# Reading a nanobody interface on lumazine synthase

The starting design is a nanobody (VHH) modelled against 6,7-dimethyl-8-ribityllumazine synthase from Bacteroidales. All structures and binding effects described here come from calculation, not experiment.

Target sequence: MSTILNTNGTALQVPQLMPQADGRFIIITADWNPKVTYALRDGATDVLEKAGVKPENIVCLSVPGTVELVNAAAVAIDSVKNGMPTAAVIVIGCVIRGDTPHFDYVCQIAAQGTAELNAKGKAPVIFGVLTVDNLQQALDRAGGVLGNKGAEAACAAIYMANFPHLL

Starting nanobody: EVQLVESGGGVVQPGGSLRLSCAASGSIHSDNKMAWYRQAPGKQRELVALIFSYGGTDSADSVKGRFTISRVNAKDTVYLQMNSLRPEDTALYYCYMRQYSGGYSENYWGQGTLVTVSS

Structure prediction before any mutation:
């Protein structure tokens, strides 16, 4: 059992990866707000390692900001390296509301882009992007008092990597 | 460019204890995490214990309550305290590090240290 708490304060149940679902778990992290996004990435990698994903199949990459997550994920969902296909993609970002409407547009680009990629029915793209009003809200959800949203995203990634093999 | 050197392995009787250590050297970044893995003859490598990014630790169910991972010296050294050893704990024990350079990661492994539990 994992000691990582989810956002409601309960213990996070880390699913086990099915042998048939073995593949690359690609974590794409926005470098903007790195104190938050790197903590989310760390929560995600902790979960993947605990779940038995081989270290060589945990791929960490970065992009400049949340807007770039969509293109990087689009490239990643079809990627194969050394014969190993993509099992899941986790996009990680942090968008903090400012005093202009750019917050809303950045959030919409990321959410709509992720939805479009997932509708293709290829490797799942897990939305690990925090959209918050201030830095403290982000820190609380990136390993603070409300758990780690990146860890939750990795749990979802494992579930969705397993999903095609349950049909 | 990171080297991990394990030590402390050996032969011990069932019920005994051993303390493994792993020293990391080279281009060590502060943004890293370390773990212990093991591989018994004829089996796949398995996670034994890890230090979570937030500082907490966990051990595999098969060793929970008996093995404890700890980290010291600005996180460049990790230990595995192994108590109440059993014959099924016989394996080659590997130190592992994942370290980050920005959003990218690199994995490093030690050469392994052998632990044999036999009467």
């Amino acid at each position: 059992m994992s000691t990582i708490l989810n956002t409601n304060g309960t213990a996070l149940q880390v699913p086990q990866l099915m042998p048939q679902a073995d593949g690359r778990f690609i974590i794409i992290t926005a470098d903007w707000n790195p104190k938050v996004t790197y903590a989310l990435r760390d929560g995600a990698t902790d979960v993947l390692e605990k779940a038995g994903v081989k270290p060589e199949n945990i791929v960490c990459l970065s992009v400049p900001g949340t807007v770039e997550l969509v293109n990087a994920a689009a490239v990643a969902i079809d990627s194969v390296k050394n014969g190993m296909p993509t099992a899941a993609v986790i996009v990680i970002g942090c968008v903090i509301r400012g005093d202009t409407p750019h917050f809303d547009y950045v959030c919409q680009i990321a959410a709509q882009g992720t939805a479009e990629l997932n509708a293709k029915g290829k490797a799942p793209v897990i939305f690990g992007v925090l959209t918050v009003d201030n830095l403290q809200q982000a820190l609380d959800r990136a390993g603070g008092v409300l758990g780690n949203k990146g860890a939750e995203a990795a749990c979802a990634a494992i579930y969705m990597a397993n999903f095609p093999h349950l049909l | 460019e990171v080297q991990l050197v394990e030590s402390g392995g050996g032969v011990v009787q069932p019920g005994g204890s051993l303390r493994l250590s792993c020293a990391a050297s080279g281009s060590i970044h502060s943004d890293n995490k370390m773990a212990w893995y093991r591989q018994a003859p004829g089996k796949q490598r398995e996670l034994v214990a890890l230090i979570f990014s937030y500082g907490g630790t966990d051990s595999a169910d098969s060793v929970k309550g008996r093995f404890t991972i700890s980290r010291v010296n600005a996180k460049d050294t990790v230990y595995l305290q192994m108590n109440s050893l059993r014959p099924e704990d016989t394996a080659l024990y590997y130190c592992y590090m994942r370290q980050y350079s920005g959003g990218y990661s690199e994995n490093y492994w030690g050469q392994g240290t052998l632990v044999t539990v036999s009467s």

Residues are numbered sequentially along each chain, without an antibody numbering scheme, and all mutations are in the binder.

The binder's CDR1 and CDR2 face a charged target helix, where binder Asp31, Lys33 and Asp58 form salt bridges with target Arg41, Asp46 and Glu49, and Lys50, respectively. CDR3 lies along the target strand around Cys60, while binder Tyr37, Tyr96 and Trp109 gather around target Pro55.

## Step 1

What do Y54L and G102I do to the starting design?

They are predicted to boost binding, and both are kept. Binder position 54, in CDR2, makes no stable contact before or after. In CDR3, Ile102 gives up glycine's backbone hydrogen bond to target Arg41 and only grazes the target. Its neighbor Gly103, however, gains hydrogen bonds to target Ser62, so the benefit may come from a resettled loop.

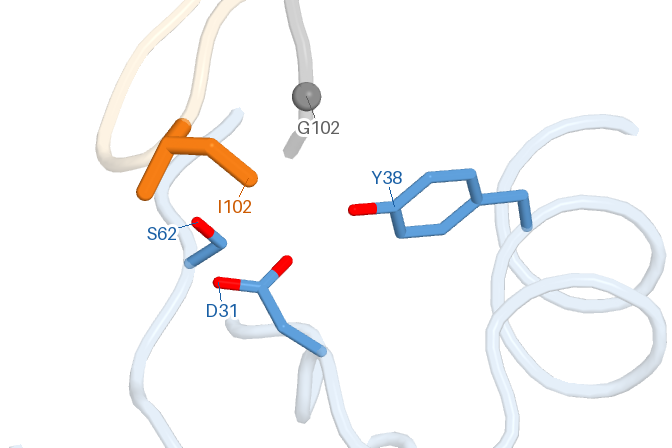
G102I near target Asp31, Tyr38 and Ser62, with the old side chain gray, the new one orange and target residues blue. These views use one predicted model apiece and draw its polar contacts as dashes; only those that persist from model to model count as bonds in the text.

## Step 2

How does adding M34R, L54F and N107L turn out?

The result is a better predicted binder and becomes the best design so far. Binder Phe54 reaches target Asp42, which leucine did not. In CDR3, Leu107 packs against target Pro55 and Glu56, where asparagine had only a glancing contact. Added nonpolar contact plausibly helps, though the credit cannot be divided. Binder position 34 stays out of steady contact.

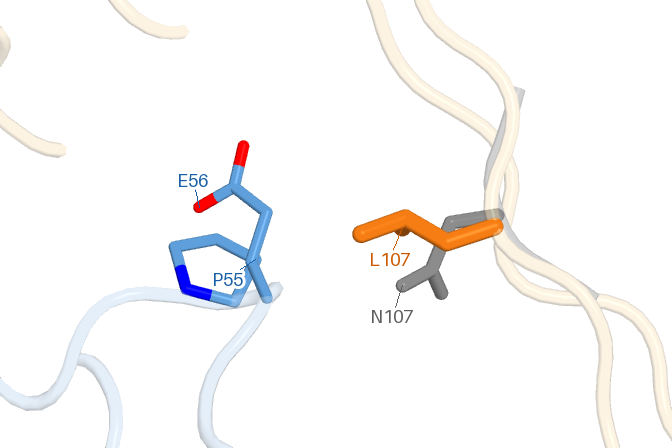
N107L with target Pro55 and Glu56.

## Step 3

What follows from D58W, I102L and G103L?

The variant scores far below the best design so far and is dropped. Binder Trp58 still lies against target Lys50 but cannot replace aspartate's salt bridge. Leu103 keeps the bond to the backbone of target Ser62 but loses the one to its side chain, while position 102 remains peripheral. Either polar loss could contribute.

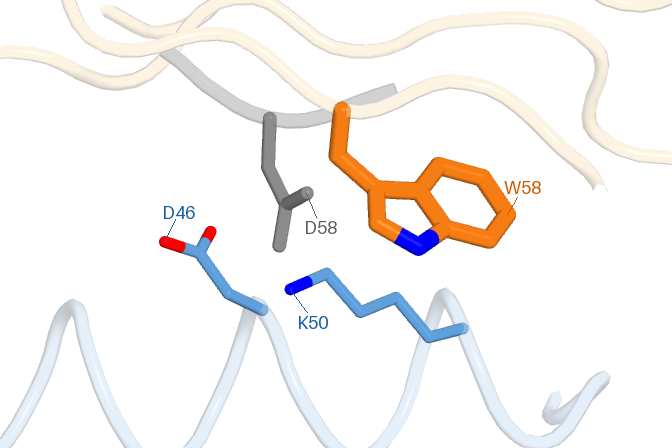
D58W with target Asp46 and Lys50.

## Step 4

How do Y100F and L107F fare?

The pair is disfavored by the calculation and is not kept. Binder Phe100 covers target Arg41 and Cys60 as tyrosine did. Phe107 retains contact with target Glu56 but loses Pro55, and the salt bridge from binder Arg45 to target Glu56 disappears. A flat ring may fit here less well than leucine, although the missing hydroxyl at position 100 could also matter.

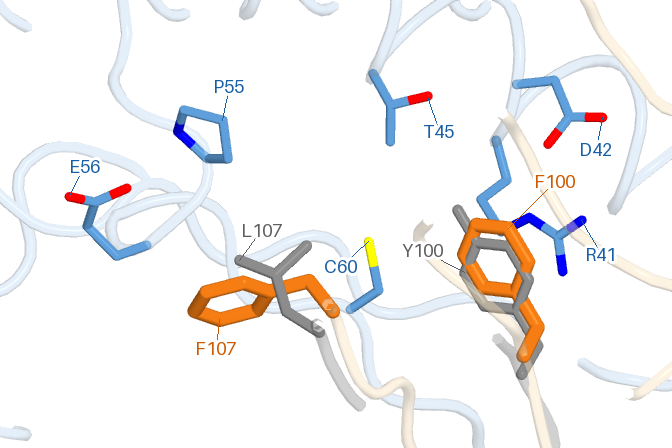
Y100F and L107F with target Arg41, Pro55, Glu56 and Cys60.

## Step 5

What happens with I102L, G103K and L107I?

They are predicted to diminish binding sharply, and are discarded. Binder Ile107 preserves leucine's contacts, and Leu102 gains a backbone hydrogen bond to target Ser62. Lys103, however, loses glycine's bond to that serine's side chain. Glycine allows backbone shapes that other residues resist, and this stretch of CDR3 may need that freedom.

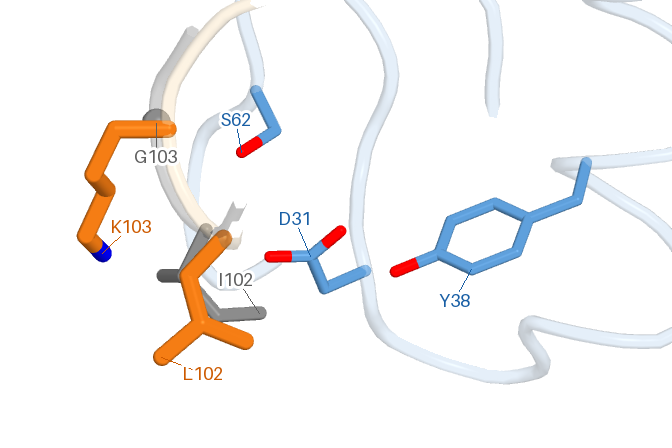
G103K and I102L near target Asp31, Tyr38 and Ser62.

## Step 6

Where do R98T and G103N leave the design?

It becomes a much poorer predicted binder, so neither is retained. Binder Arg98, in CDR3, hydrogen-bonds to the backbone of target Pro55 and Ile58 and packs along Ile58 and Cys60. Threonine, probably too short, makes no lasting contact. Asn103 also keeps only the backbone-to-backbone bond with target Ser62.

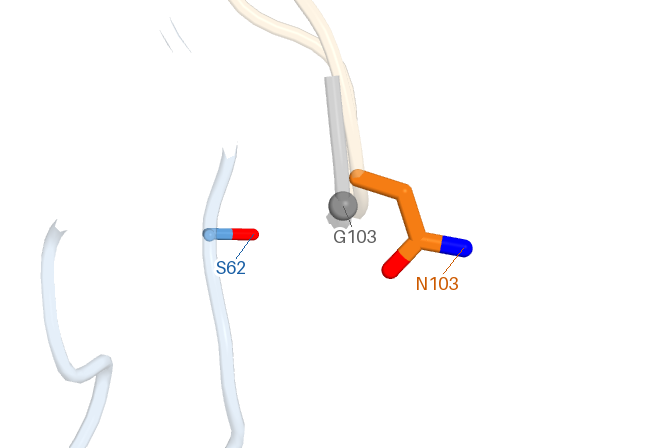
G103N with target Ser62.

## Step 7

What is the effect of R98I with S105I?

The calculation strongly disfavors them, and they are set aside. The model cannot place this variant reliably, so its contacts are unknown. Isoleucine lacks the hydrogen-bonding side chain of binder Arg98, and the other mutation alters a residue whose backbone pairs with target Cys60. Disturbing both may unseat CDR3.

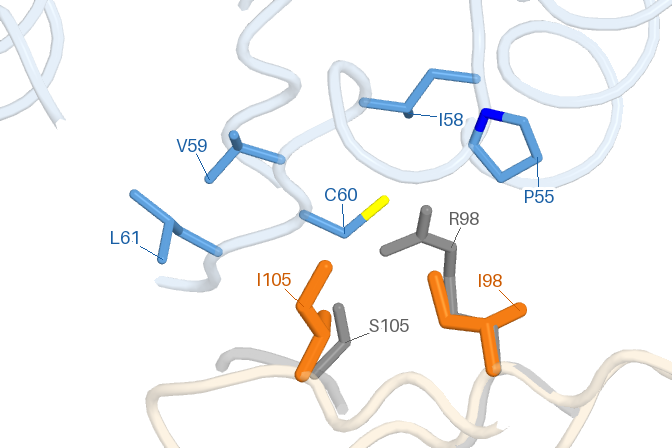
S105I and R98I, laid onto the earlier design's pose, with target Pro55, Ile58 and Cys60.

## Step 8

How do R98S and Y104A compare with the best design so far?

They score far below it and are not adopted. Binder Ser98 keeps none of arginine's contacts. Tyr104 only brushes the target strand, as does the alanine replacing it. The loss of arginine is the likelier cause, consistent with steps 6 and 7, though it is never tested alone.

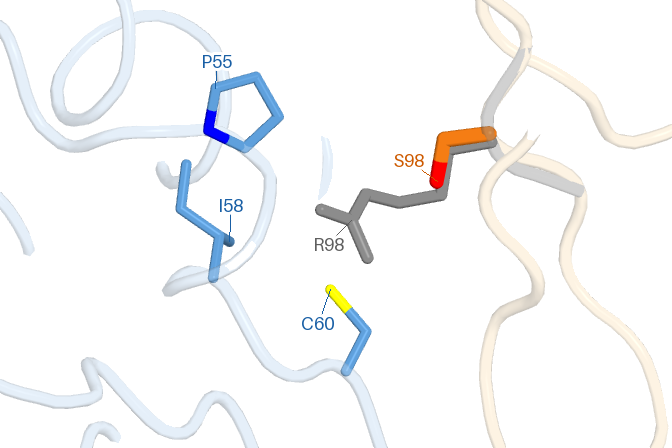
R98S with target Pro55, Ile58 and Cys60.

## Step 9

What comes of F52P, Y104F and S105N?

Predicted binding is essentially unchanged, so the best design so far stands. In CDR2, binder Pro52 rests against target Asp42 and Asp46 as phenylalanine did, suggesting that an aromatic ring is not essential. Phe104 stays marginal. Asn105 preserves the backbone pairing with target Cys60 and adds a hydrogen bond and packing there, with no net gain for the trio.

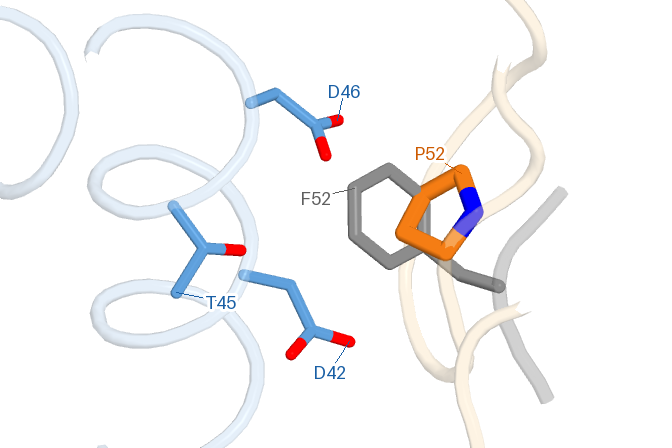
F52P with target Asp42, Thr45 and Asp46.

## Step 10

What do L50W, D58I and G103S bring?

They give a far poorer predicted binder, which is dropped. No dependable pose emerges, so any explanation is tentative. Tryptophan may crowd the spot where binder Leu50 meets target Asp46. Ile58 has no charge to pair with target Lys50, and the binder again loses Gly103.

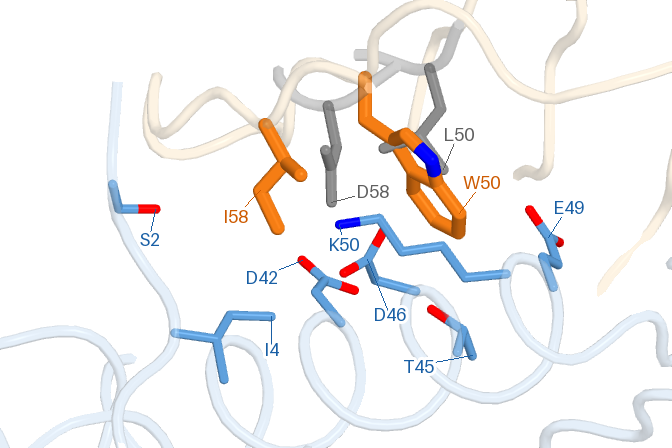
D58I and L50W with target Asp46, Glu49 and Lys50.

## Step 11

How does the design respond to K33R, F54Y and L107H?

Predicted binding falls steeply, and the mutations are not kept. Binder Arg33 preserves the salt bridge with target Glu49 but trades a hydrogen bond to Thr45 for one to the Asp42 backbone. Binder Tyr54 loses contact with target Asp42, and His107 loses target Pro55. These packing losses may undo what step 2 gained.

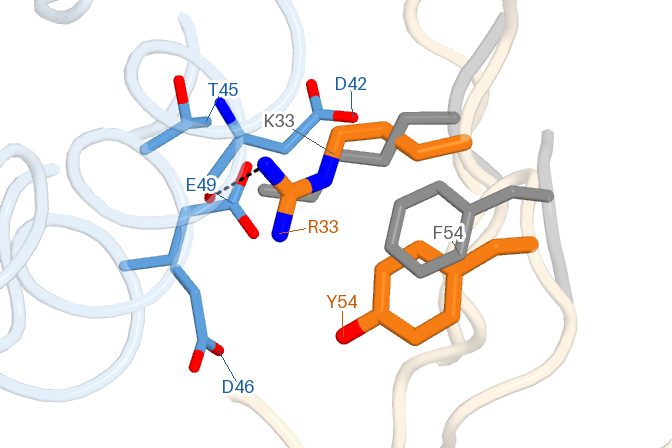
K33R and F54Y with target Asp42, Thr45, Asp46 and Glu49.

## Step 12

What happens when F52H accompanies S105K?

The pair is heavily disfavored by the calculation and is discarded. Binder His52 keeps its packing and adds a hydrogen bond to target Asp46. Lys105, however, loses the backbone pairing with target Cys60, and binder Gly103 loses its pairing with target Ser62. Binder Glu106 now contacts that cysteine, suggesting that CDR3 has slipped along the strand.

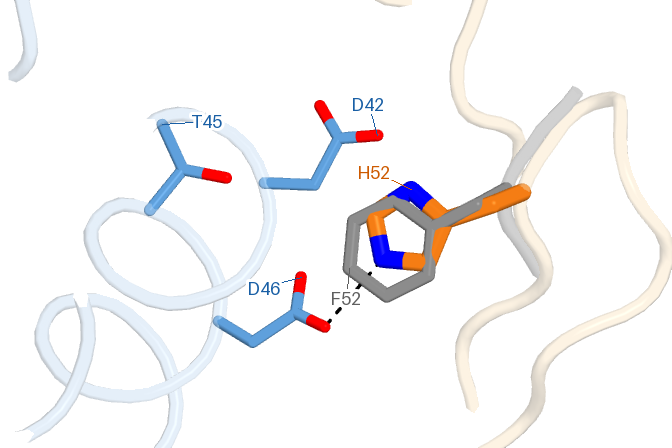
F52H with target Asp42, Thr45 and Asp46.

## Step 13

What results from G103D, Y104F and L107H?

The variant scores well below the best design so far, a large drop, and is left behind. Binder Asp103 loses the bond to the side chain of target Ser62, and His107 again misses target Pro55. Phe104 remains peripheral and was tolerated in the step 9 combination, so the other two are likelier causes.

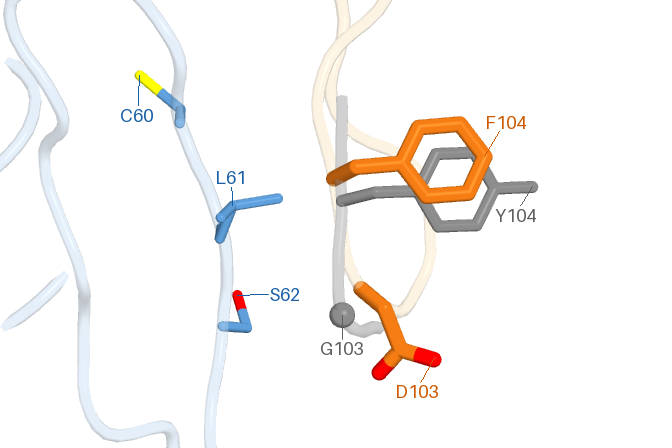
G103D and Y104F with target Cys60, Leu61 and Ser62.

## Step 14

How do G55A and Y96H affect the design?

Together they are predicted to boost binding, giving a new best design so far. In CDR2, binder Ala55 touches target Asp42, where glycine made no steady contact. At the base of CDR3, His96 stays on target Pro55 but gives up tyrosine's hydrogen bond and packing with Glu49. Binder Leu50, Phe52 and Phe54 gain contacts with target Glu49, Thr45 and Tyr38, respectively, so CDR2 may sit more snugly on the helix.

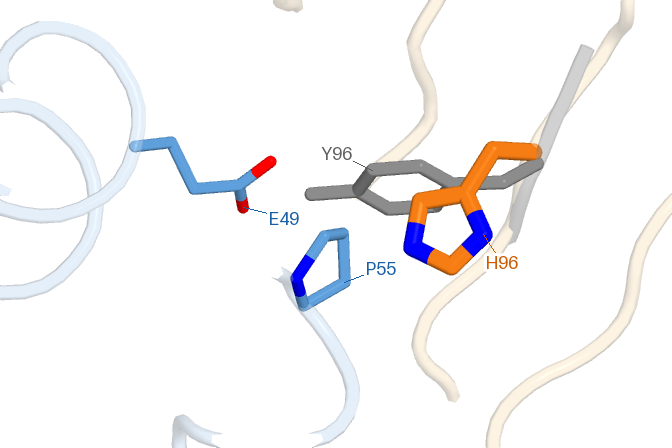
Y96H with target Glu49 and Pro55.

## Step 15

What do H96Y and L107N, both returns to starting residues, do?

They make a much poorer predicted binder and are not carried forward. Binder Tyr96 still meets target Pro55, but Asn107 only skims Pro55 and Glu56. Binder Leu50 and Phe52 also lose their newly gained helix contacts. This suggests that His96, Leu107 or both contribute to the earlier gains.

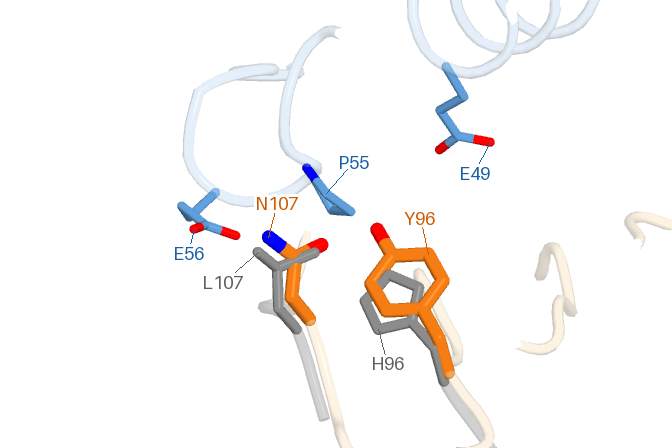
L107N and H96Y with target Glu49, Pro55 and Glu56.

## Step 16

How do F54M, S59T and I102R perform?

They score below the best design so far, which stays in place. Binder Met54 loses phenylalanine's packing on target Tyr38, Ala39 and Asp42, along with a backbone hydrogen bond to Asp42. Thr59 loses serine's backbone hydrogen bond to target Lys50, and Arg102 remains on the fringe. A looser CDR2 is the likely explanation.

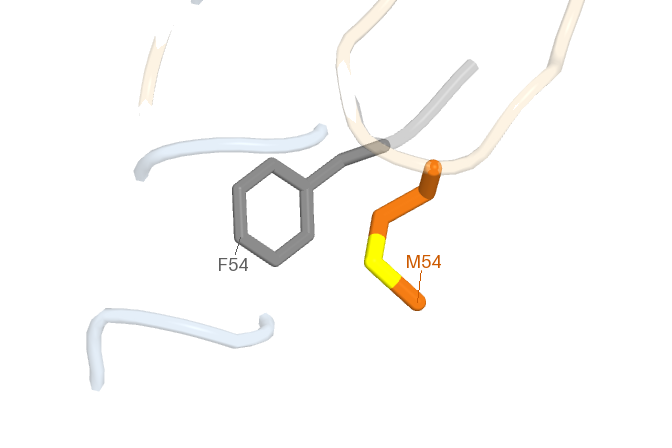
F54M, with the old binder laid onto the new pose and no target residue close enough to draw.

## What this target wants

The best design overall comes from step 14 and carries M34R, Y54F, G55A, Y96H, G102I and N107L. It is a far better predicted binder than the start, with a confidently modelled interface.

Final nanobody: EVQLVESGGGVVQPGGSLRLSCAASGSIHSDNKRAWYRQAPGKQRELVALIFSFAGTDSADSVKGRFTISRVNAKDTVYLQMNSLRPEDTALYYCHMRQYSIGYSELYWGQGTLVTVSS

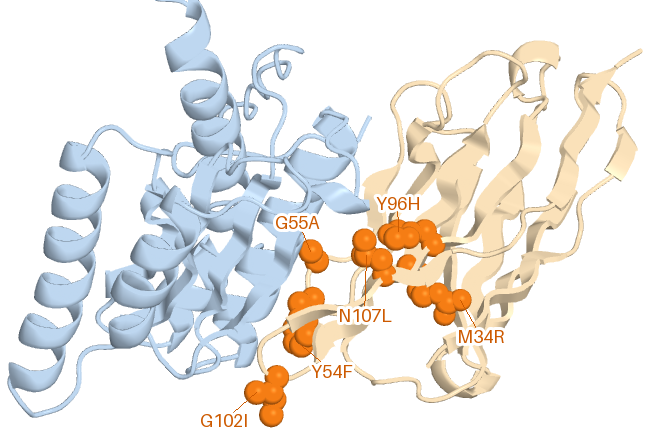
The final complex, with the target pale blue, the binder pale orange and side chains that differ from the start as orange spheres.

Because mutations always come in groups, each preference is an inference. Along the target strand, the predictions favor binder Arg98 for its reach and hydrogen bonds, Gly103 against target Ser62, and a residue at 105, such as serine or asparagine, that keeps the backbone paired with target Cys60. Around target Pro55, they favor binder Leu107, with His96 alongside.

On the charged helix, they favor close packing from binder Leu50, Phe54, Ala55 and a nonpolar residue at 52. Salt bridges complete the fit, joining binder Asp31, Lys33 and Asp58 to target Arg41, Glu49 and Lys50.

The predictions argue against shortening binder Arg98, giving Gly103 a side chain, removing the charge of Asp58, placing lysine at 105, or swapping Leu107 for an aromatic or polar residue.